Scientist: The target is a putative ubiquitin from Marseilleviridae, possibly one domain of it: MTKYYGTMQLFVKRFTERKVVTHTIDVDGDATVELLKHMIWQKTGILTSKQKLYCNGRCGFSNDAIIRNAFIKESTIFLS

The starting nanobody, numbered sequentially along its chain, is: QVQLVESGGGLVQSGDSLRLSCTASGRISSFYAVGWYRQAPGKRRELVADIYRDGDTDYADSVKGRFTISRDNTKDTVYLQMNSLKPEDTAVYYCNADIRELRAEYWGKGTQVTVSS

Colleague: All structures and binding outcomes here are computational predictions, and none has been measured.

Scientist: What does p.Ala104Met do in the binder's CDR3?

Colleague: The modelled interaction gets much stronger. Alanine only grazes target Phe78, whereas methionine rests against target Asn56. That added reach seems to outweigh the contacts that binder Asp98 and Glu105 lose with target Lys13. This mutant becomes the baseline.

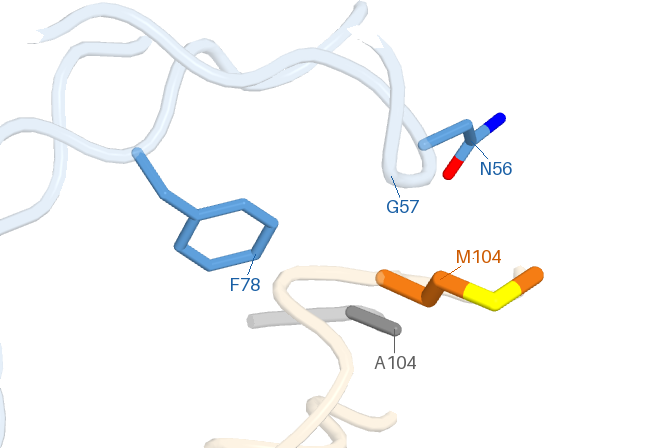
Close-up of p.Ala104Met, with the old side chain gray, the new one orange, and target Asn56, Gly57 and Phe78 blue. The close-ups each come from a single predicted structure, whose polar contacts are dashed; the text counts only contacts that most of the models share.

Scientist: And p.Arg100Val, in the same loop?

Colleague: It makes the modelled interaction much weaker. Both residues lie against target Phe15, but only arginine hydrogen-bonds to the backbone of target Thr16. Binder Tyr32 also loses contact with target Glu17 and Arg18, so arginine may help position that target loop.

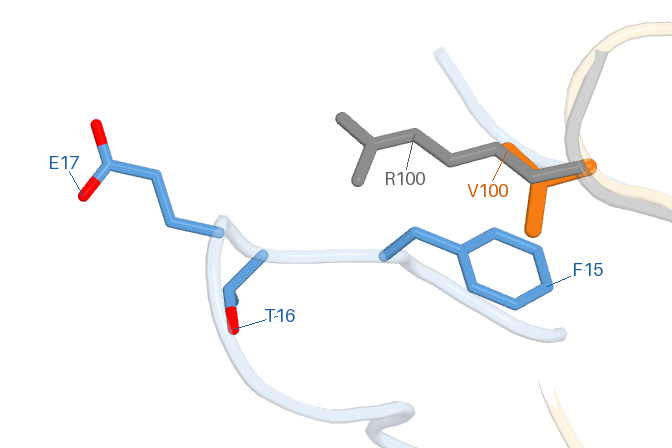
The p.Arg100Val change beside target Phe15, Thr16 and Glu17.

Scientist: What about p.Tyr52Trp in CDR2?

Colleague: The modelled interaction weakens sharply. Tyrosine sits against target Lys19 and Val20, while the tryptophan mutant has no reliable predicted arrangement. The larger ring may not fit, but there are no contacts to confirm that.

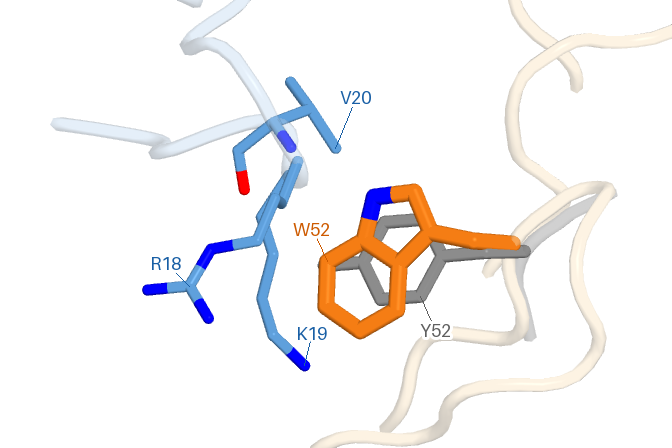
Close-up of p.Tyr52Trp with target Arg18, Lys19 and Val20.

Scientist: How does p.Tyr52Asp fare?

Colleague: The modelled interaction is weaker. Aspartate only brushes target Arg18 and Lys19, forming no salt bridge to replace the ring's packing. New contacts appear elsewhere, but binder Tyr32 loses backbone hydrogen bonds to target Thr16 and Glu17.

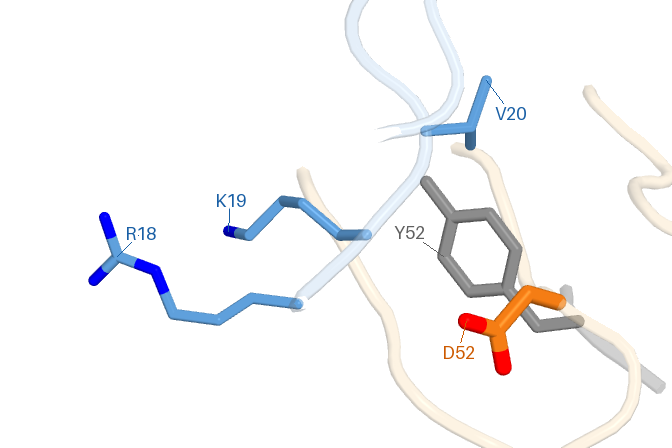
Target Arg18, Lys19 and Val20 around p.Tyr52Asp.

Scientist: What happens with p.Tyr32Arg in CDR1?

Colleague: We get a much weaker modelled interaction. Tyrosine nestles against target Phe15, Arg18, Lys19 and Val20, and hydrogen-bonds to the backbone from Thr16 to Lys19. With arginine, the complex cannot be placed with confidence. A positive charge probably suits this partly greasy, already basic patch poorly.

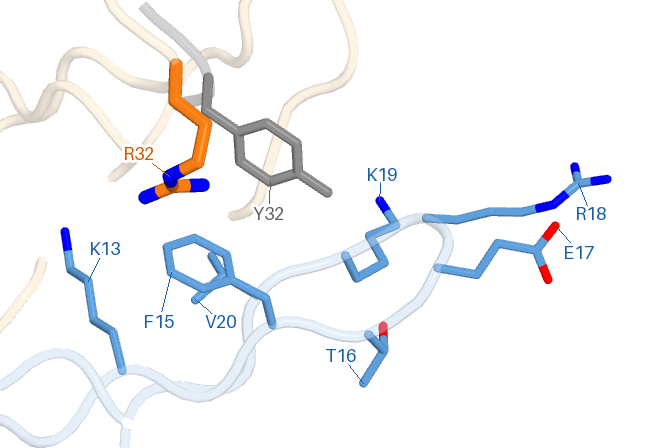
The p.Tyr32Arg change with target Lys13 and the stretch from Phe15 to Val20.

Scientist: And p.Asp56Ser in CDR2?

Colleague: That weakens the modelled interaction. Aspartate lies against target Lys19 and forms a salt bridge with it, while serine merely skims target Arg18. Losing the charge pair is the likely cost, though binder Arg44 also slips off target Thr24.

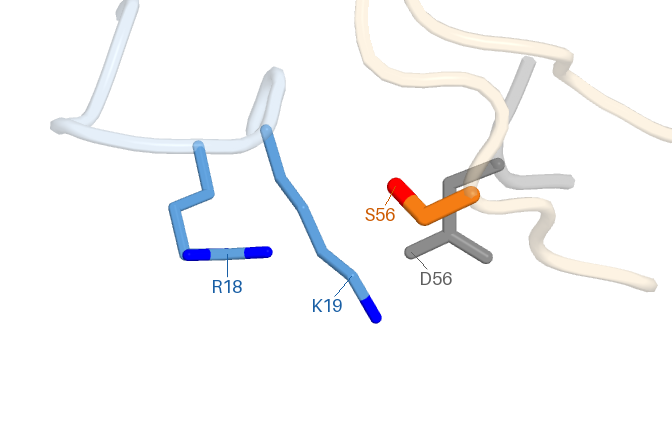
Close-up of p.Asp56Ser near target Arg18 and Lys19.

Scientist: What does p.Tyr52Ser give?

Colleague: The modelled interaction is essentially unchanged, so the baseline keeps tyrosine. Serine gives up target Val20 but still touches Lys19 and hydrogen-bonds to the Arg18 backbone. Among other shifts, binder Ala33 and Leu47 settle against target Val20 and Thr22, perhaps compensating. A ring seems dispensable here if its replacement finds useful contacts, which aspartate hardly does.

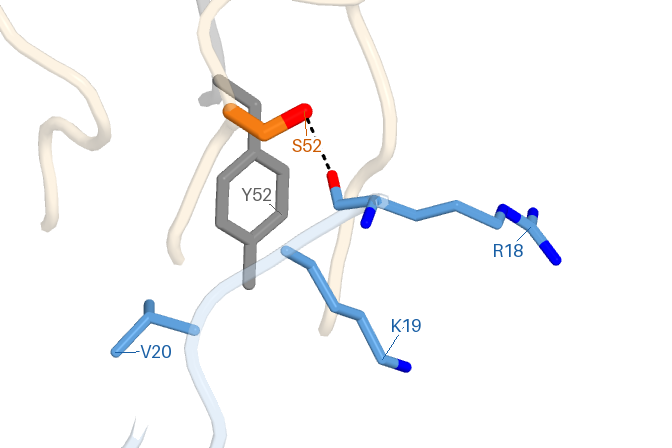
The p.Tyr52Ser change alongside target Arg18, Lys19 and Val20.

Scientist: How about p.Tyr32Lys?

Colleague: The modelled interaction becomes far weaker. As with arginine, no dependable arrangement emerges to replace tyrosine's packing and hydrogen bonds. That again suggests a flexible, positive side chain is a poor match beside target Arg18 and Lys19.

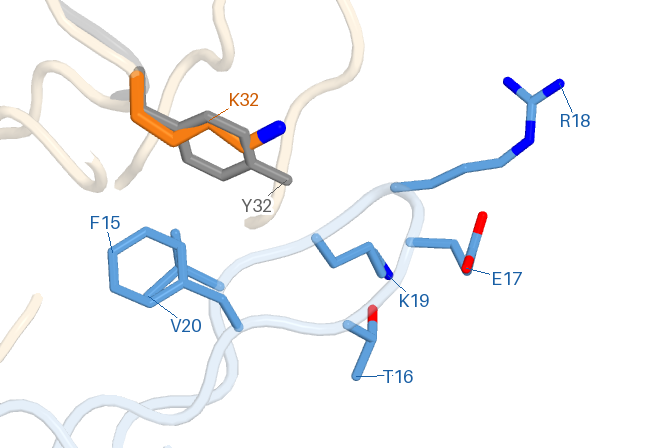
Close-up of p.Tyr32Lys with target Phe15 through Val20.

Scientist: And p.Tyr32Leu?

Colleague: The modelled interaction weakens, though less than with the charged residues. Leucine still meets target Phe15, Arg18 and Val20, but loses Lys19 and the backbone hydrogen bonds. Being hydrophobic is apparently not enough.

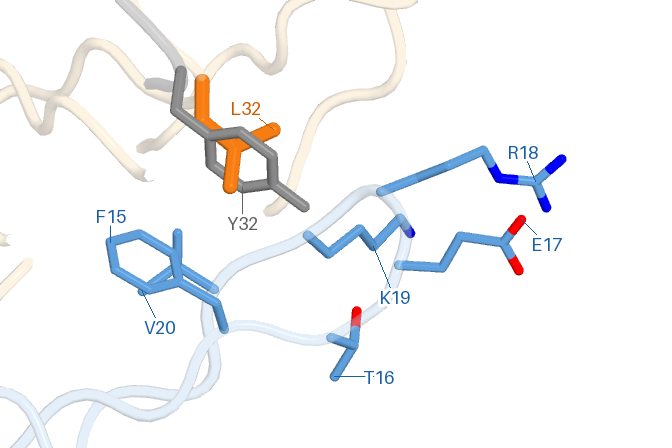
Target Phe15 through Val20 around p.Tyr32Leu.

Scientist: Back in CDR3, what comes of p.Met104Gln?

Colleague: A far weaker modelled interaction. Methionine leans on target Asn56, whereas the glutamine mutant's placement is uncertain. The two side chains are similar in length, so methionine's nonpolar character probably matters as well as its reach.

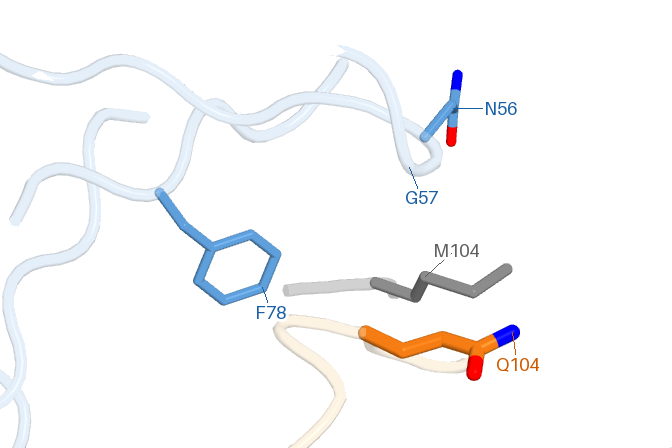
The p.Met104Gln change near target Asn56, Gly57 and Phe78.

Scientist: What about its neighbour, with p.Arg103Thr?

Colleague: The modelled interaction gets weaker. Threonine keeps arginine's contacts with target Tyr54 and Phe78 and the backbone-to-backbone hydrogen bond with Gly57, but loses the hydrogen bond to Ser80. It may be too short to cover this surface well.

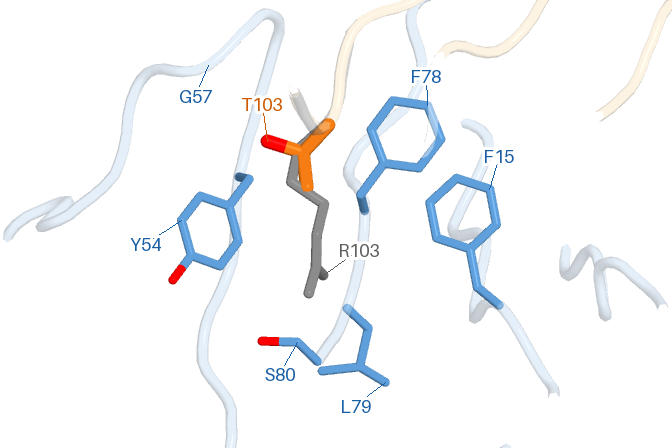
Close-up of p.Arg103Thr with target Phe15, Tyr54, Gly57, Phe78, Leu79 and Ser80.

Scientist: How does p.Arg100Leu turn out?

Colleague: It greatly weakens the modelled interaction. Like valine, leucine keeps target Phe15, loses the Thr16 backbone bond and loosens binder Tyr32. The salt bridge from binder Asp56 to target Lys19 goes too. Both mutants suggest that arginine's polar tip is important.

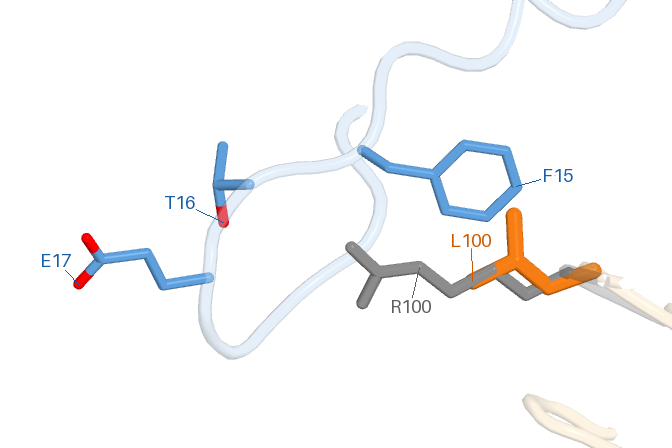
Target Phe15, Thr16 and Glu17 beside p.Arg100Leu.

Scientist: And p.Tyr32Phe?

Colleague: The modelled interaction gets stronger, and this mutant is the new baseline. Phenylalanine keeps the packing against target Phe15, Arg18, Lys19 and Val20 without tyrosine's backbone hydrogen bonds. Leucine's shortfall therefore probably lies in lacking a broad, flat ring. The contacts don't explain why dropping the hydroxyl helps.

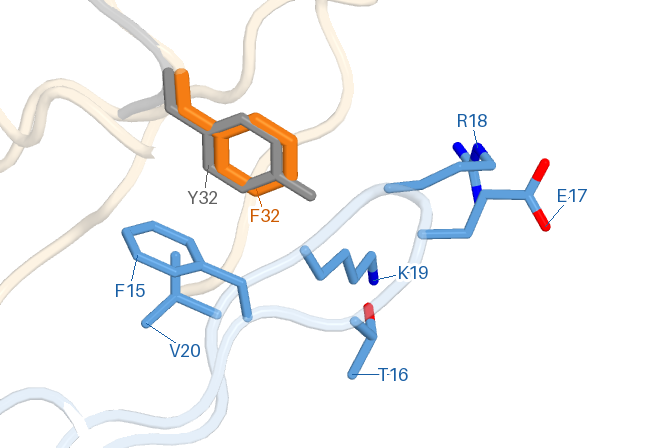
The p.Tyr32Phe change with target Phe15 through Val20.

Scientist: What does p.Arg103Tyr do?

Colleague: It strengthens the modelled interaction and joins the baseline. Tyrosine retains target Tyr54, Phe78 and the Gly57 backbone bond, adds Phe15, and rests against Ser80 instead of hydrogen-bonding to it. Since threonine also loses that bond, the difference likely comes from how well a ring covers this aromatic cluster.

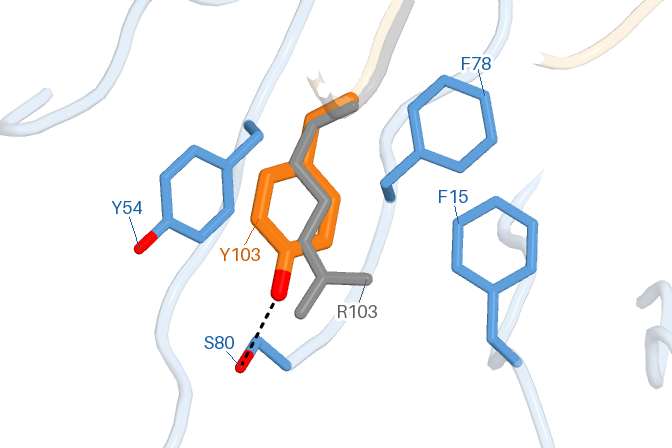
Close-up of p.Arg103Tyr among target Phe15, Tyr54, Phe78 and Ser80.

Scientist: What happens with p.Glu105Leu, further along CDR3?

Colleague: The modelled interaction ends up much weaker. Glutamate hydrogen-bonds to both the side chain and backbone of target Thr76, and lies against Thr76 and Phe78. Leucine yields no trustworthy arrangement, plausibly because its side chain cannot form hydrogen bonds.

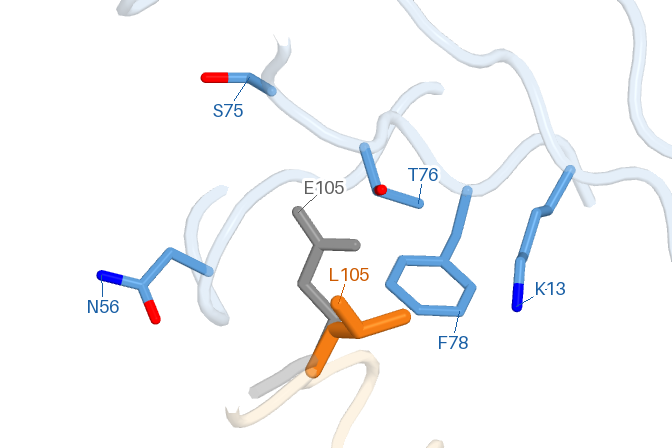
The p.Glu105Leu change with target Lys13, Asn56, Ser75, Thr76 and Phe78.

Scientist: And p.Ala33Lys in CDR1?

Colleague: The modelled interaction is weaker. Alanine scarcely reaches target Val20. Lysine makes fuller contact there but brings its charge close to target Lys13, and repulsion probably outweighs the gain. Binder Arg44 also loses its packing against target Asp26.

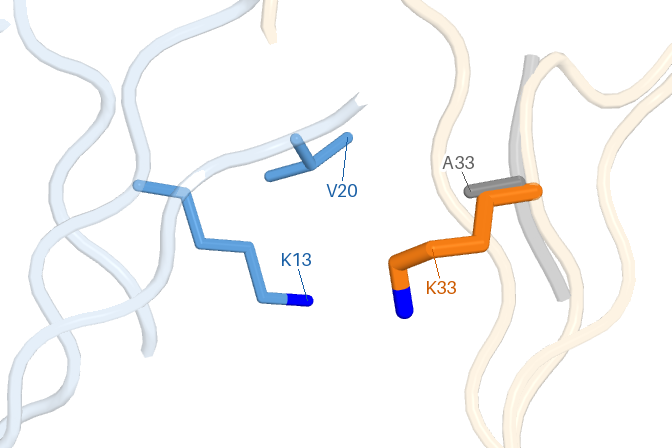
Close-up of p.Ala33Lys near target Lys13 and Val20.

Scientist: Which design comes out best overall?

Colleague: The one carrying p.Tyr32Phe/p.Arg103Tyr/p.Ala104Met, whose modelled interaction is much stronger than the starting nanobody's and whose interface is confidently predicted.

Its sequence is: QVQLVESGGGLVQSGDSLRLSCTASGRISSFFAVGWYRQAPGKRRELVADIYRDGDTDYADSVKGRFTISRDNTKDTVYLQMNSLKPEDTAVYYCNADIRELYMEYWGKGTQVTVSS

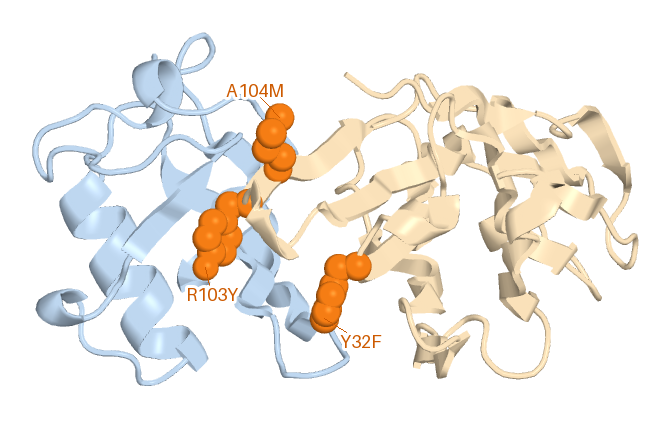
The whole final complex, with the target pale blue, the binder pale orange, and side chains that differ from the start as orange spheres.

Scientist: So what does this target want from a binder?

Colleague: The predictions favor aromatic rings on either side of target Phe15: binder Phe32 against the stretch running to Val20, and binder Tyr103 over target Tyr54 and Phe78. They also favor a long, nonpolar methionine at binder position 104, against target Asn56.

Polar partners matter too: binder Arg100 for the target's Thr16 backbone, binder Glu105 for target Thr76, and binder Asp56 for target Lys19. Other contacts in the final model go untested by any change. Binder Asp54, Asp58 and Asp98 pair with target Arg18, Lys19 and Lys13 respectively, binder Arg44 pairs with target Asp26, and framework Tyr37, Arg45 and Trp107 cover target Phe11.

Binder position 52 accepts tyrosine or serine, but fares worse with tryptophan or aspartate. Above all, the predictions argue against positive charge at binder positions 32 and 33, glutamine at 104, and purely hydrophobic replacements for the hydrogen-bonding side chains at 100 and 105.